# Side-chain choices for a minibinder against a Bacillaceae phycobilisome protein

How can a small helical protein cover a surface that mixes oily, aromatic and charged side chains? Burying nonpolar groups is generally favorable, whereas burying polar ones costs them their hydrogen bonds to water. A largely helical site on a phycobilisome protein from Bacillaceae poses this problem for a 68-residue minibinder.

Target sequence: MENKYKSVIDEAVVKLYDRYPELDEKYGEAGRKKCYEDNIHHFNYLESAADVGESKVFSDYALWLNSVLVSRGMKSDHLIDNFNCIMESLEETGVEKGEAFKLYLKQAIEAIQSADREEPTSS

Starting binder sequence: SPTRDEIMELYAQMLPLYQKLLKRVKAGKASEKEIEETFRQLDELAEKGEGALDDLVRLFKRFVREFQ

Predicted structure:
């Protein structure tokens, strides 16, 4: 079944790879497909947060996911930039629930940035 | 140990259980038996994740209990 957010996600992935062209060089087409699949997961939780009416459903997911990615050597900037690309894509497409999704994404970015400011830096 | 894809699939399986329970708890319609049964199901999925999902399930349970 086609994801109803396919167009928004495709655009967000294009935006992300425009900001990080080295991702294509490092991970290739398989990496781009994986990025698309990760964004499907983001939207599943955005939908669930909207259905329940609780932004914490998405923020807890985002904080947890960021900690997993950081523990595997990624920077918080990559997830934050992915969320920013989704917000830009939502702005341009005008999908249903887009205003709620943008709010949840903004709150998740703020939560990640707040957590990063409170963590000691290496060395 | 589970791959990233396996962890994300387990996570995806948790979402409908969590979402359904939260809606019922917020509405005041979830019994303690329902809450404990859903928590058991989340714990079973977390066991397959071999620790990677434990913190997340802990957060889920905590948030559900905030509505008690």
């Amino acid at each position: 079944m086609e994801n109803k957010y396919k167009s928004v996600i495709d655009e967000a992935v294009v935006k992300l790879y425009d900001r990080y062209p080295e991702l294509d060089e490092k991970y290739g087409e398989a990496g781009r497909k994986k990025c698309y699949e990760d964004n499907i997961h983001h939207f599943n939780y955005l939908e669930s947060a909207a259905d329940v009416g609780e932004s914490k459903v998405f923020s807890d997911y985002a904080l947890w996911l960021n900690s997993v990615l950081v523990s595997r050597g990624m920077k918080s900037d990559h997830l934050i930039d992915n969320f920013n690309c989704i917000m830009e894509s939502l702005e341009e497409t005008g999908v249903e629930k887009g205003e709620a999704f943008k709010l949840y994404l903004k709150q998740a970015i703020e939560a990640i940035q707040s957590a990063d400011r409170e963590e000691p830096t290496s060395s | 140990s589970p791959t990233r894809d396996e962890i994300m699939e387990l996570y995806a399986q948790m979402l409908p259980l969590y979402q359904k329970l939260l809606k019922r708890v917020k509405a005041g319609k979830a019994s303690e038996k329902e809450i404990e049964e859903t928590f058991r199901q989340l714990d079973e999925l977390a066991e397959k994740g071999e620790g990677a999902l434990d913190d997340l399930v802990r957060l889920f349970k905590r948030f559900v209990r905030e509505f008690q």

All structures and binding outcomes here are computational estimates, and none has been measured. Each candidate makes one substitution in the working design, the best so far, and is compared with it.

## L22→M

L22, in binder helix 1, rests against target V52. What happens with a longer, unbranched methionine?

By the model, binding becomes far less likely, and no reliable bound arrangement emerges. Leucine's shape may matter, but there are no new contacts to inspect. L22 stays.

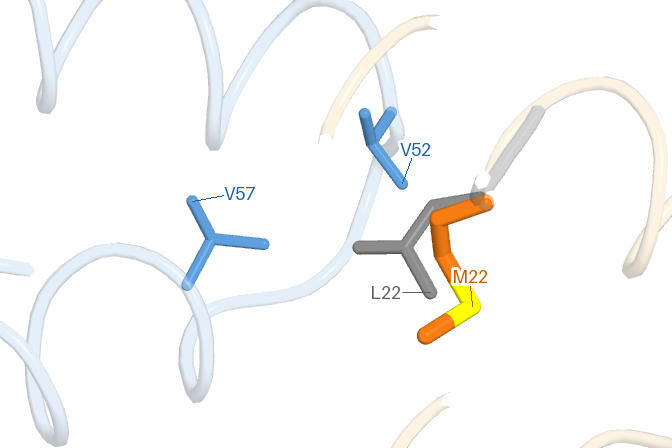
L22→M overlaid on the earlier design's pose near target V52 and V57, with the old side chain gray, the new one orange and target residues blue. Each close-up shows one of several predicted models, with close polar atoms joined by dashes; the text goes by what most predictions agree on, which may be fewer bonds.

## F67→Y

F67, in binder helix 3, touches target E54. What does adding a hydroxyl to its ring do?

The candidate is less likely to bind, by the model, so F67 remains. Y67 hydrogen-bonds to E54, but binder L15 loses contact with target N44, and binder K23 no longer nestles against target D51. Those losses may outweigh the new bond.

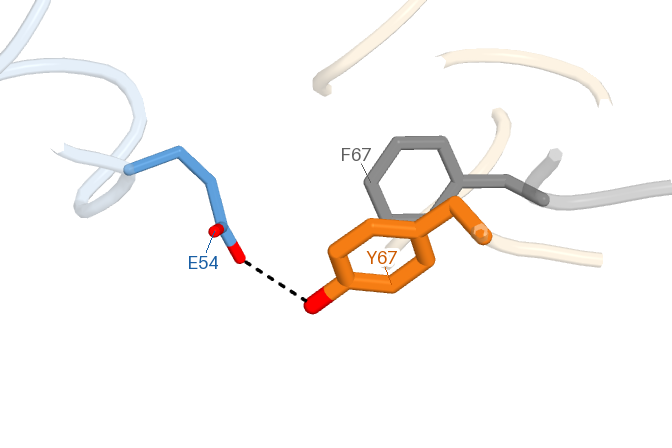
F67→Y beside target E54.

## K26→S

K26, in binder helix 1, hydrogen-bonds to the backbone of target V52 and lies against target E54, forming a salt bridge. How does a small, polar serine compare?

The model rates it far less likely to bind and cannot place it with confidence. Serine is uncharged and probably too short to reach lysine's partners.

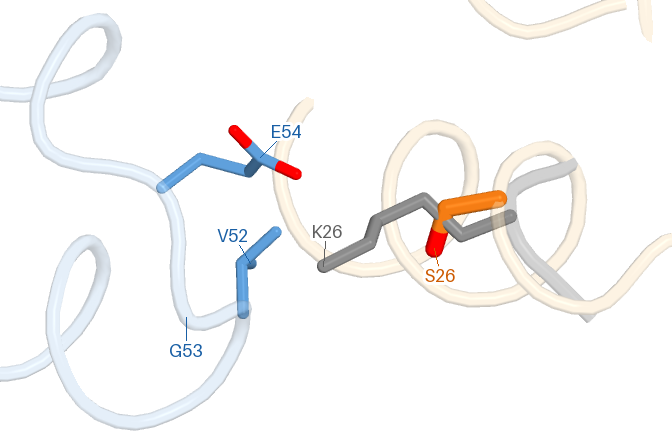
K26→S overlaid on the earlier design's pose, with target V52, G53 and E54.

## K26→Y

What if tyrosine replaces the same lysine, with its links to target V52 and E54?

Predicted binding is far less likely, with no dependable pose. Tyrosine reaches farther than serine, which suggests that length and a hydrogen-bond donor are not enough.

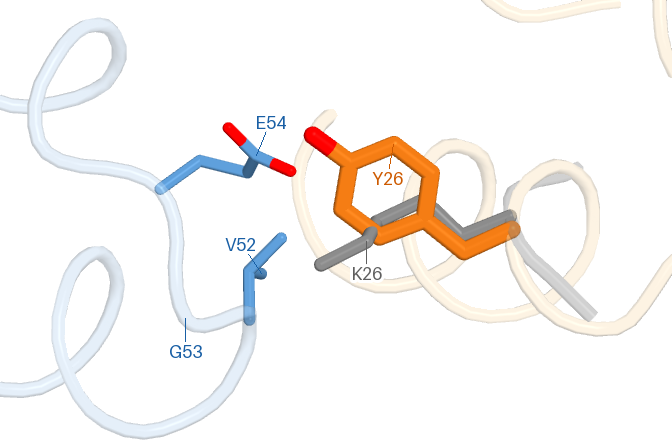
K26→Y overlaid on the earlier design's pose, with target V52, G53 and E54.

## E66→K

E66, in binder helix 3, only grazes target K56. What follows from reversing its charge?

This candidate is far less likely to bind, by the model, and its placement is uncertain. Repulsion from K56 is plausible, since charges interact without touching, though an effect within the binder is also possible. E66 is retained.

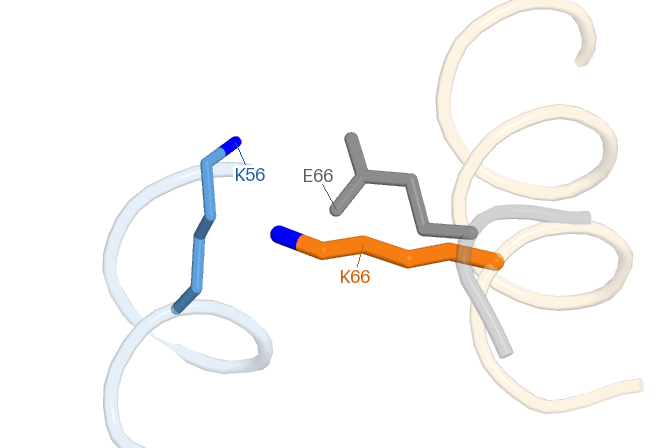
E66→K near target K56.

## L15→M

L15, in binder helix 1, sits against target N44, Y45 and S48. How does methionine fare here?

The modelled chance of binding drops sharply, leaving no trustworthy pose. Branched leucine may fit this spot better than a flexible chain, which loses more freedom on burial. L15 stays.

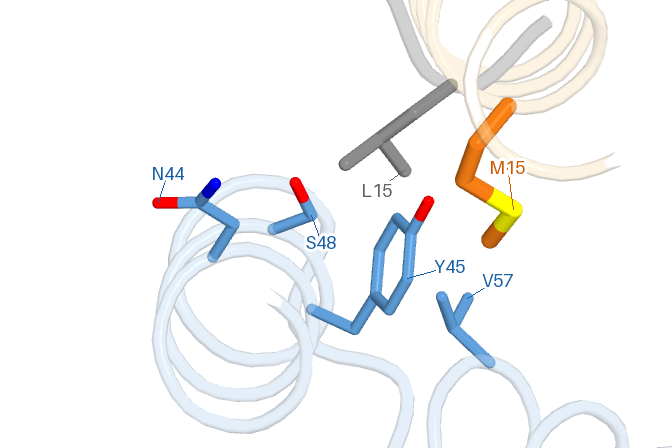
L15→M among target N44, Y45, S48 and V57.

## K26→R

Arginine shares the positive charge of binder K26, which engages target E54 and the backbone of V52. Are the two interchangeable?

Arginine makes binding far less likely in the model, and no convincing complex appears. Together with serine and tyrosine, this suggests that both lysine's charge and its geometry matter. The starting sequence remains the working design.

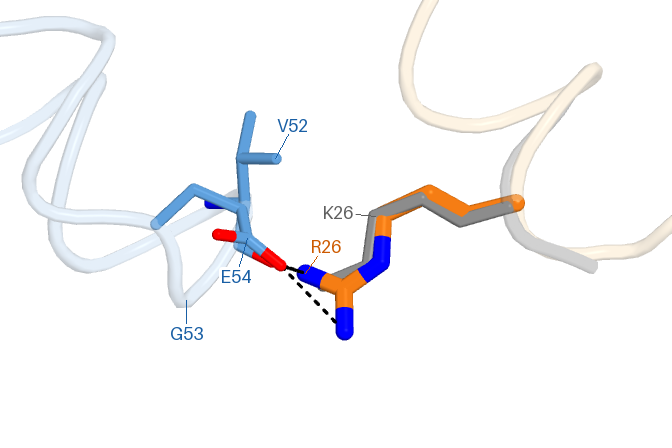
K26→R with target V52, G53 and E54.

## Q19→I

Q19, in binder helix 1, touches target S48 and hydrogen-bonds to it and to D51. What does nonpolar isoleucine do in its place?

The candidate is far more likely to bind, by the model, and becomes the working design. I19 meets target S48, V52 and V57, while binder F67 loses contact with target E54. Covering the valines appears to be worth more than glutamine's hydrogen bonds, which water could also supply.

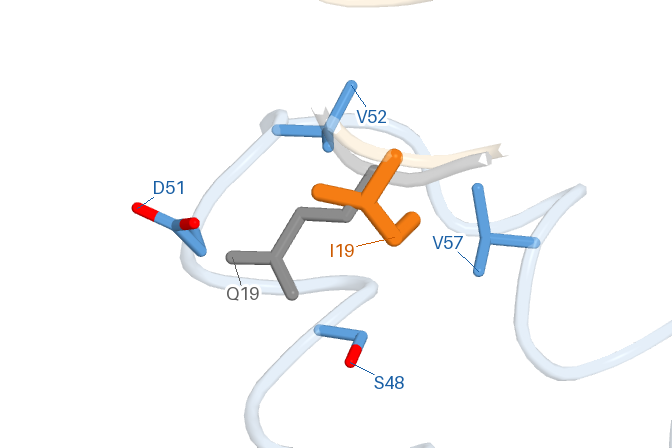
Q19→I among target S48, D51, V52 and V57.

## I19→D

Binder I19 now lies against target S48, V52 and V57. How does aspartate compare?

Binding is computed to be far less likely, with no settled pose, so I19 is kept. Aspartate would probably put a negative charge against the valines and near target D51.

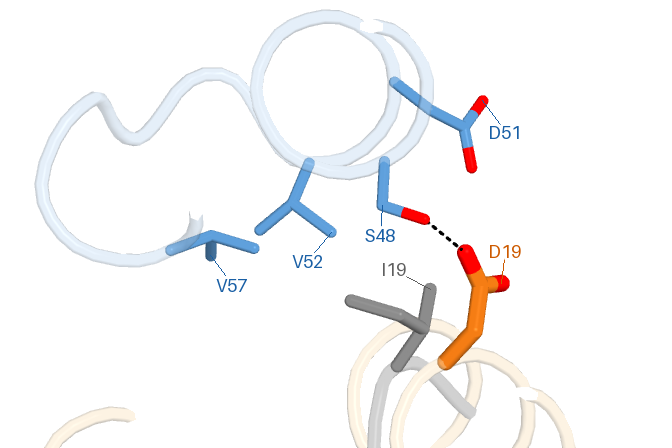
I19→D with target S48, D51, V52 and V57.

## F63→R

F63, in binder helix 3, leans on target E54 and K56. What does arginine make of these charged neighbors?

By the model, the candidate is less likely to bind. R63 forms a salt bridge with target D60, and binder F67 regains E54, but R63 also lies against the positive K56. Repulsion and loss of the ring may outweigh the bridge.

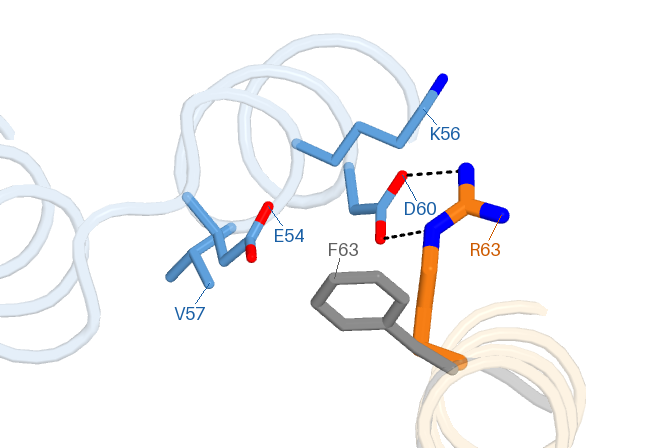
F63→R with target E54, K56, V57 and D60.

## A52→W

A52, in binder helix 3, hydrogen-bonds through its backbone to target W64. What is the effect of a bulky tryptophan?

The predicted chance of binding is about the same, and A52 stays. W52 keeps the backbone bond and reaches target V68 and S71, while binder F67 regains target E54. The added contact may only offset the cost of accommodating a large ring.

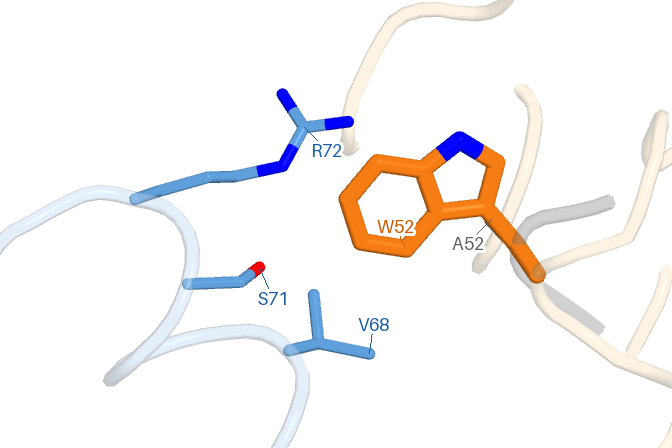
A52→W near target V68, S71 and R72.

## F63→E

What if negatively charged glutamate replaces binder F63 against target E54 and K56?

The model finds binding far less likely. E63 makes a salt bridge with K56, but the ring's packing is gone, and elsewhere binder R4 sits near the like-charged target K34. A charge pair apparently cannot replace that packing.

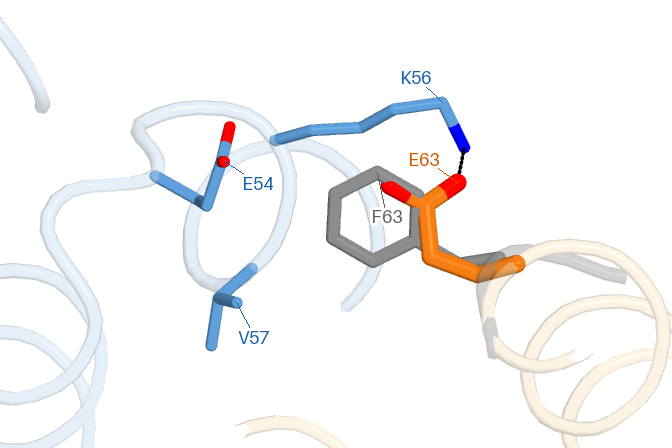
F63→E with target E54, K56 and V57.

## F63→K

Lysine offers a flexible chain with a positive tip. How does it fare where binder F63 meets target E54 and K56?

This candidate is far less likely to bind, by the model. Although binder F67 regains E54, K63 brings like charge near K56 without fitting against it. Charges of both signs fare poorly, pointing to the value of the uncharged ring, and F63 remains.

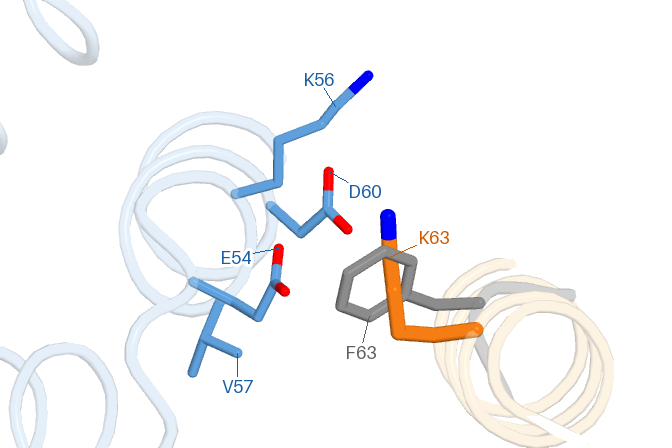
F63→K with target E54, K56, V57 and D60.

## M8→L

M8, in binder helix 1, touches target H41 and W64 in the working design. What changes with leucine?

Modelled binding is about as likely as before, so M8 is kept. L8 loses H41 but holds W64, suggesting that nonpolar contact with the tryptophan matters more.

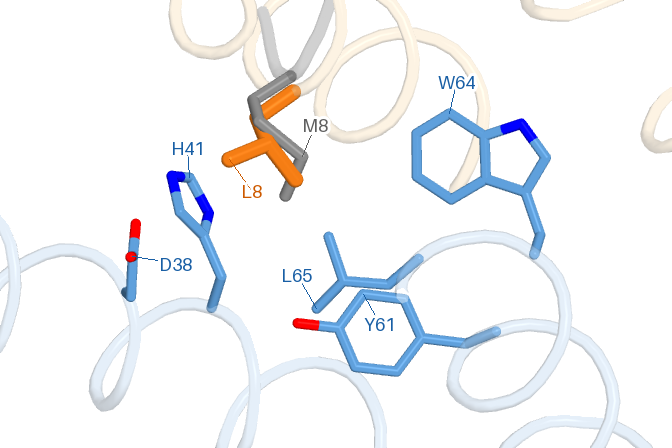
M8→L among target D38, H41, Y61, W64 and L65.

## R4→Y

R4, early in binder helix 1, forms a salt bridge with target D38 and touches L69. What follows when tyrosine takes over?

The candidate is more likely to bind, by the model, and the substitution is carried forward. Y4 lies against target L65, V68, L69 and R72. This largely nonpolar patch seems to suit an uncharged side chain, even at the price of the bridge.

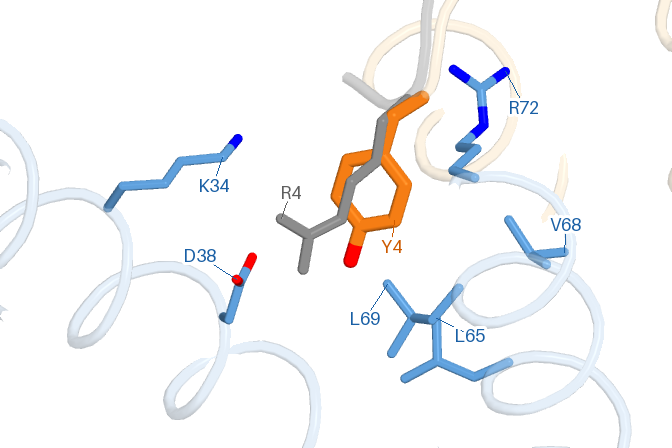
R4→Y with target K34, D38, L65, V68, L69 and R72.

## Y11→A

Y11, in binder helix 1, sits among the target's aromatic Y45, Y61 and W64. What does trimming it to alanine do?

Binding becomes more likely in the model, and A11 joins the working design. It touches W64 and hydrogen-bonds through its backbone to Y45. Binder Y4, M8 and L15 gain contacts with target D38, Y61 and N44, respectively, so removing the ring may let the helix settle closer.

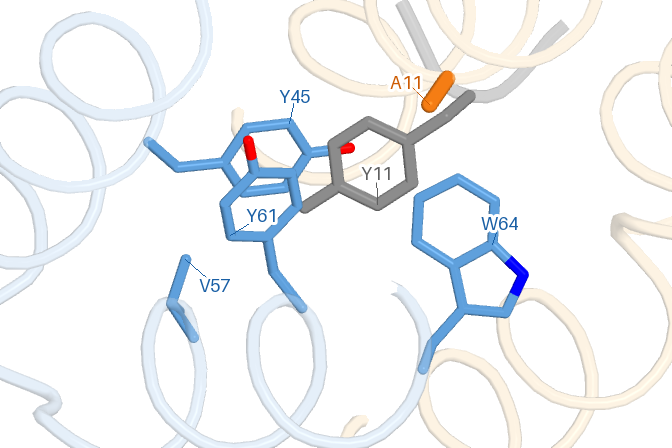
Y11→A among target Y45, V57, Y61 and W64.

## Y4→V

Binder Y4 now spans target D38, L65, V68, L69 and R72. How does the smaller valine compare?

The model rates it about equally likely to bind, and Y4 stays. V4 touches only L69. Binder M8 trades target Y61 and W64 for D38, and binder D5 approaches that same acidic residue. The contacts do not readily explain the tie, though an uncharged group against L69 may suffice.

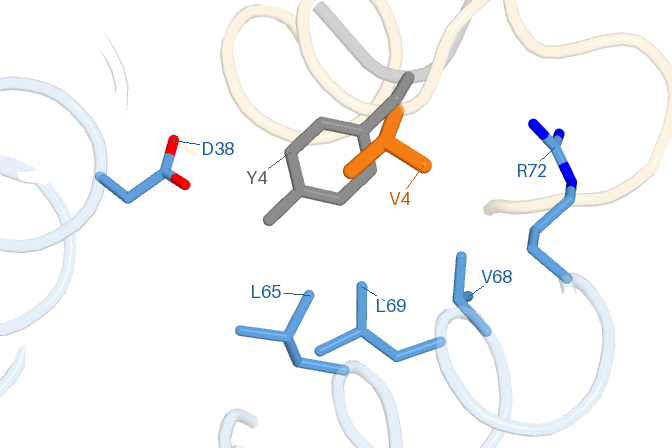
Y4→V with target D38, L65, V68, L69 and R72.

## R4→Y/Y11→A/Q19→I

The best design of the series carries these three substitutions. By the model, it is far more likely to bind than the start, and its interface is predicted with confidence.

Final binder sequence: SPTYDEIMELAAQMLPLYIKLLKRVKAGKASEKEIEETFRQLDELAEKGEGALDDLVRLFKRFVREFQ

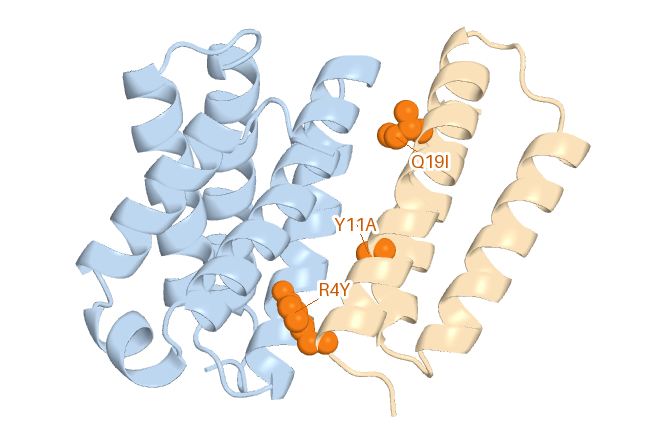
The whole final complex, with the target pale blue, the binder pale orange and the side chains of R4→Y/Y11→A/Q19→I as orange spheres.

The predictions favor a largely nonpolar face on binder helix 1: tyrosine or valine at position 4, methionine or leucine at 8, a small alanine at 11, leucine at 15 and, with the largest gain, isoleucine at 19 against target V52 and V57. Leucine is also preferred at 22, although it makes no direct contact in the final complex. Binder D5, K23 and K26 flank this face with salt bridges to target K34, D51 and E54, respectively. From helix 3, A52, L53 and L56 meet target W64, while the ring of F63 covers target E54 and K56.

The predictions argue against charge at 63, aspartate at 19, lysine at 66, methionine at 15 or 22, tyrosine at 11 or 67, and replacing K26, even with arginine. At this site they tend to favor well-fitted nonpolar contact over an extra hydrogen bond or salt bridge bought at its expense.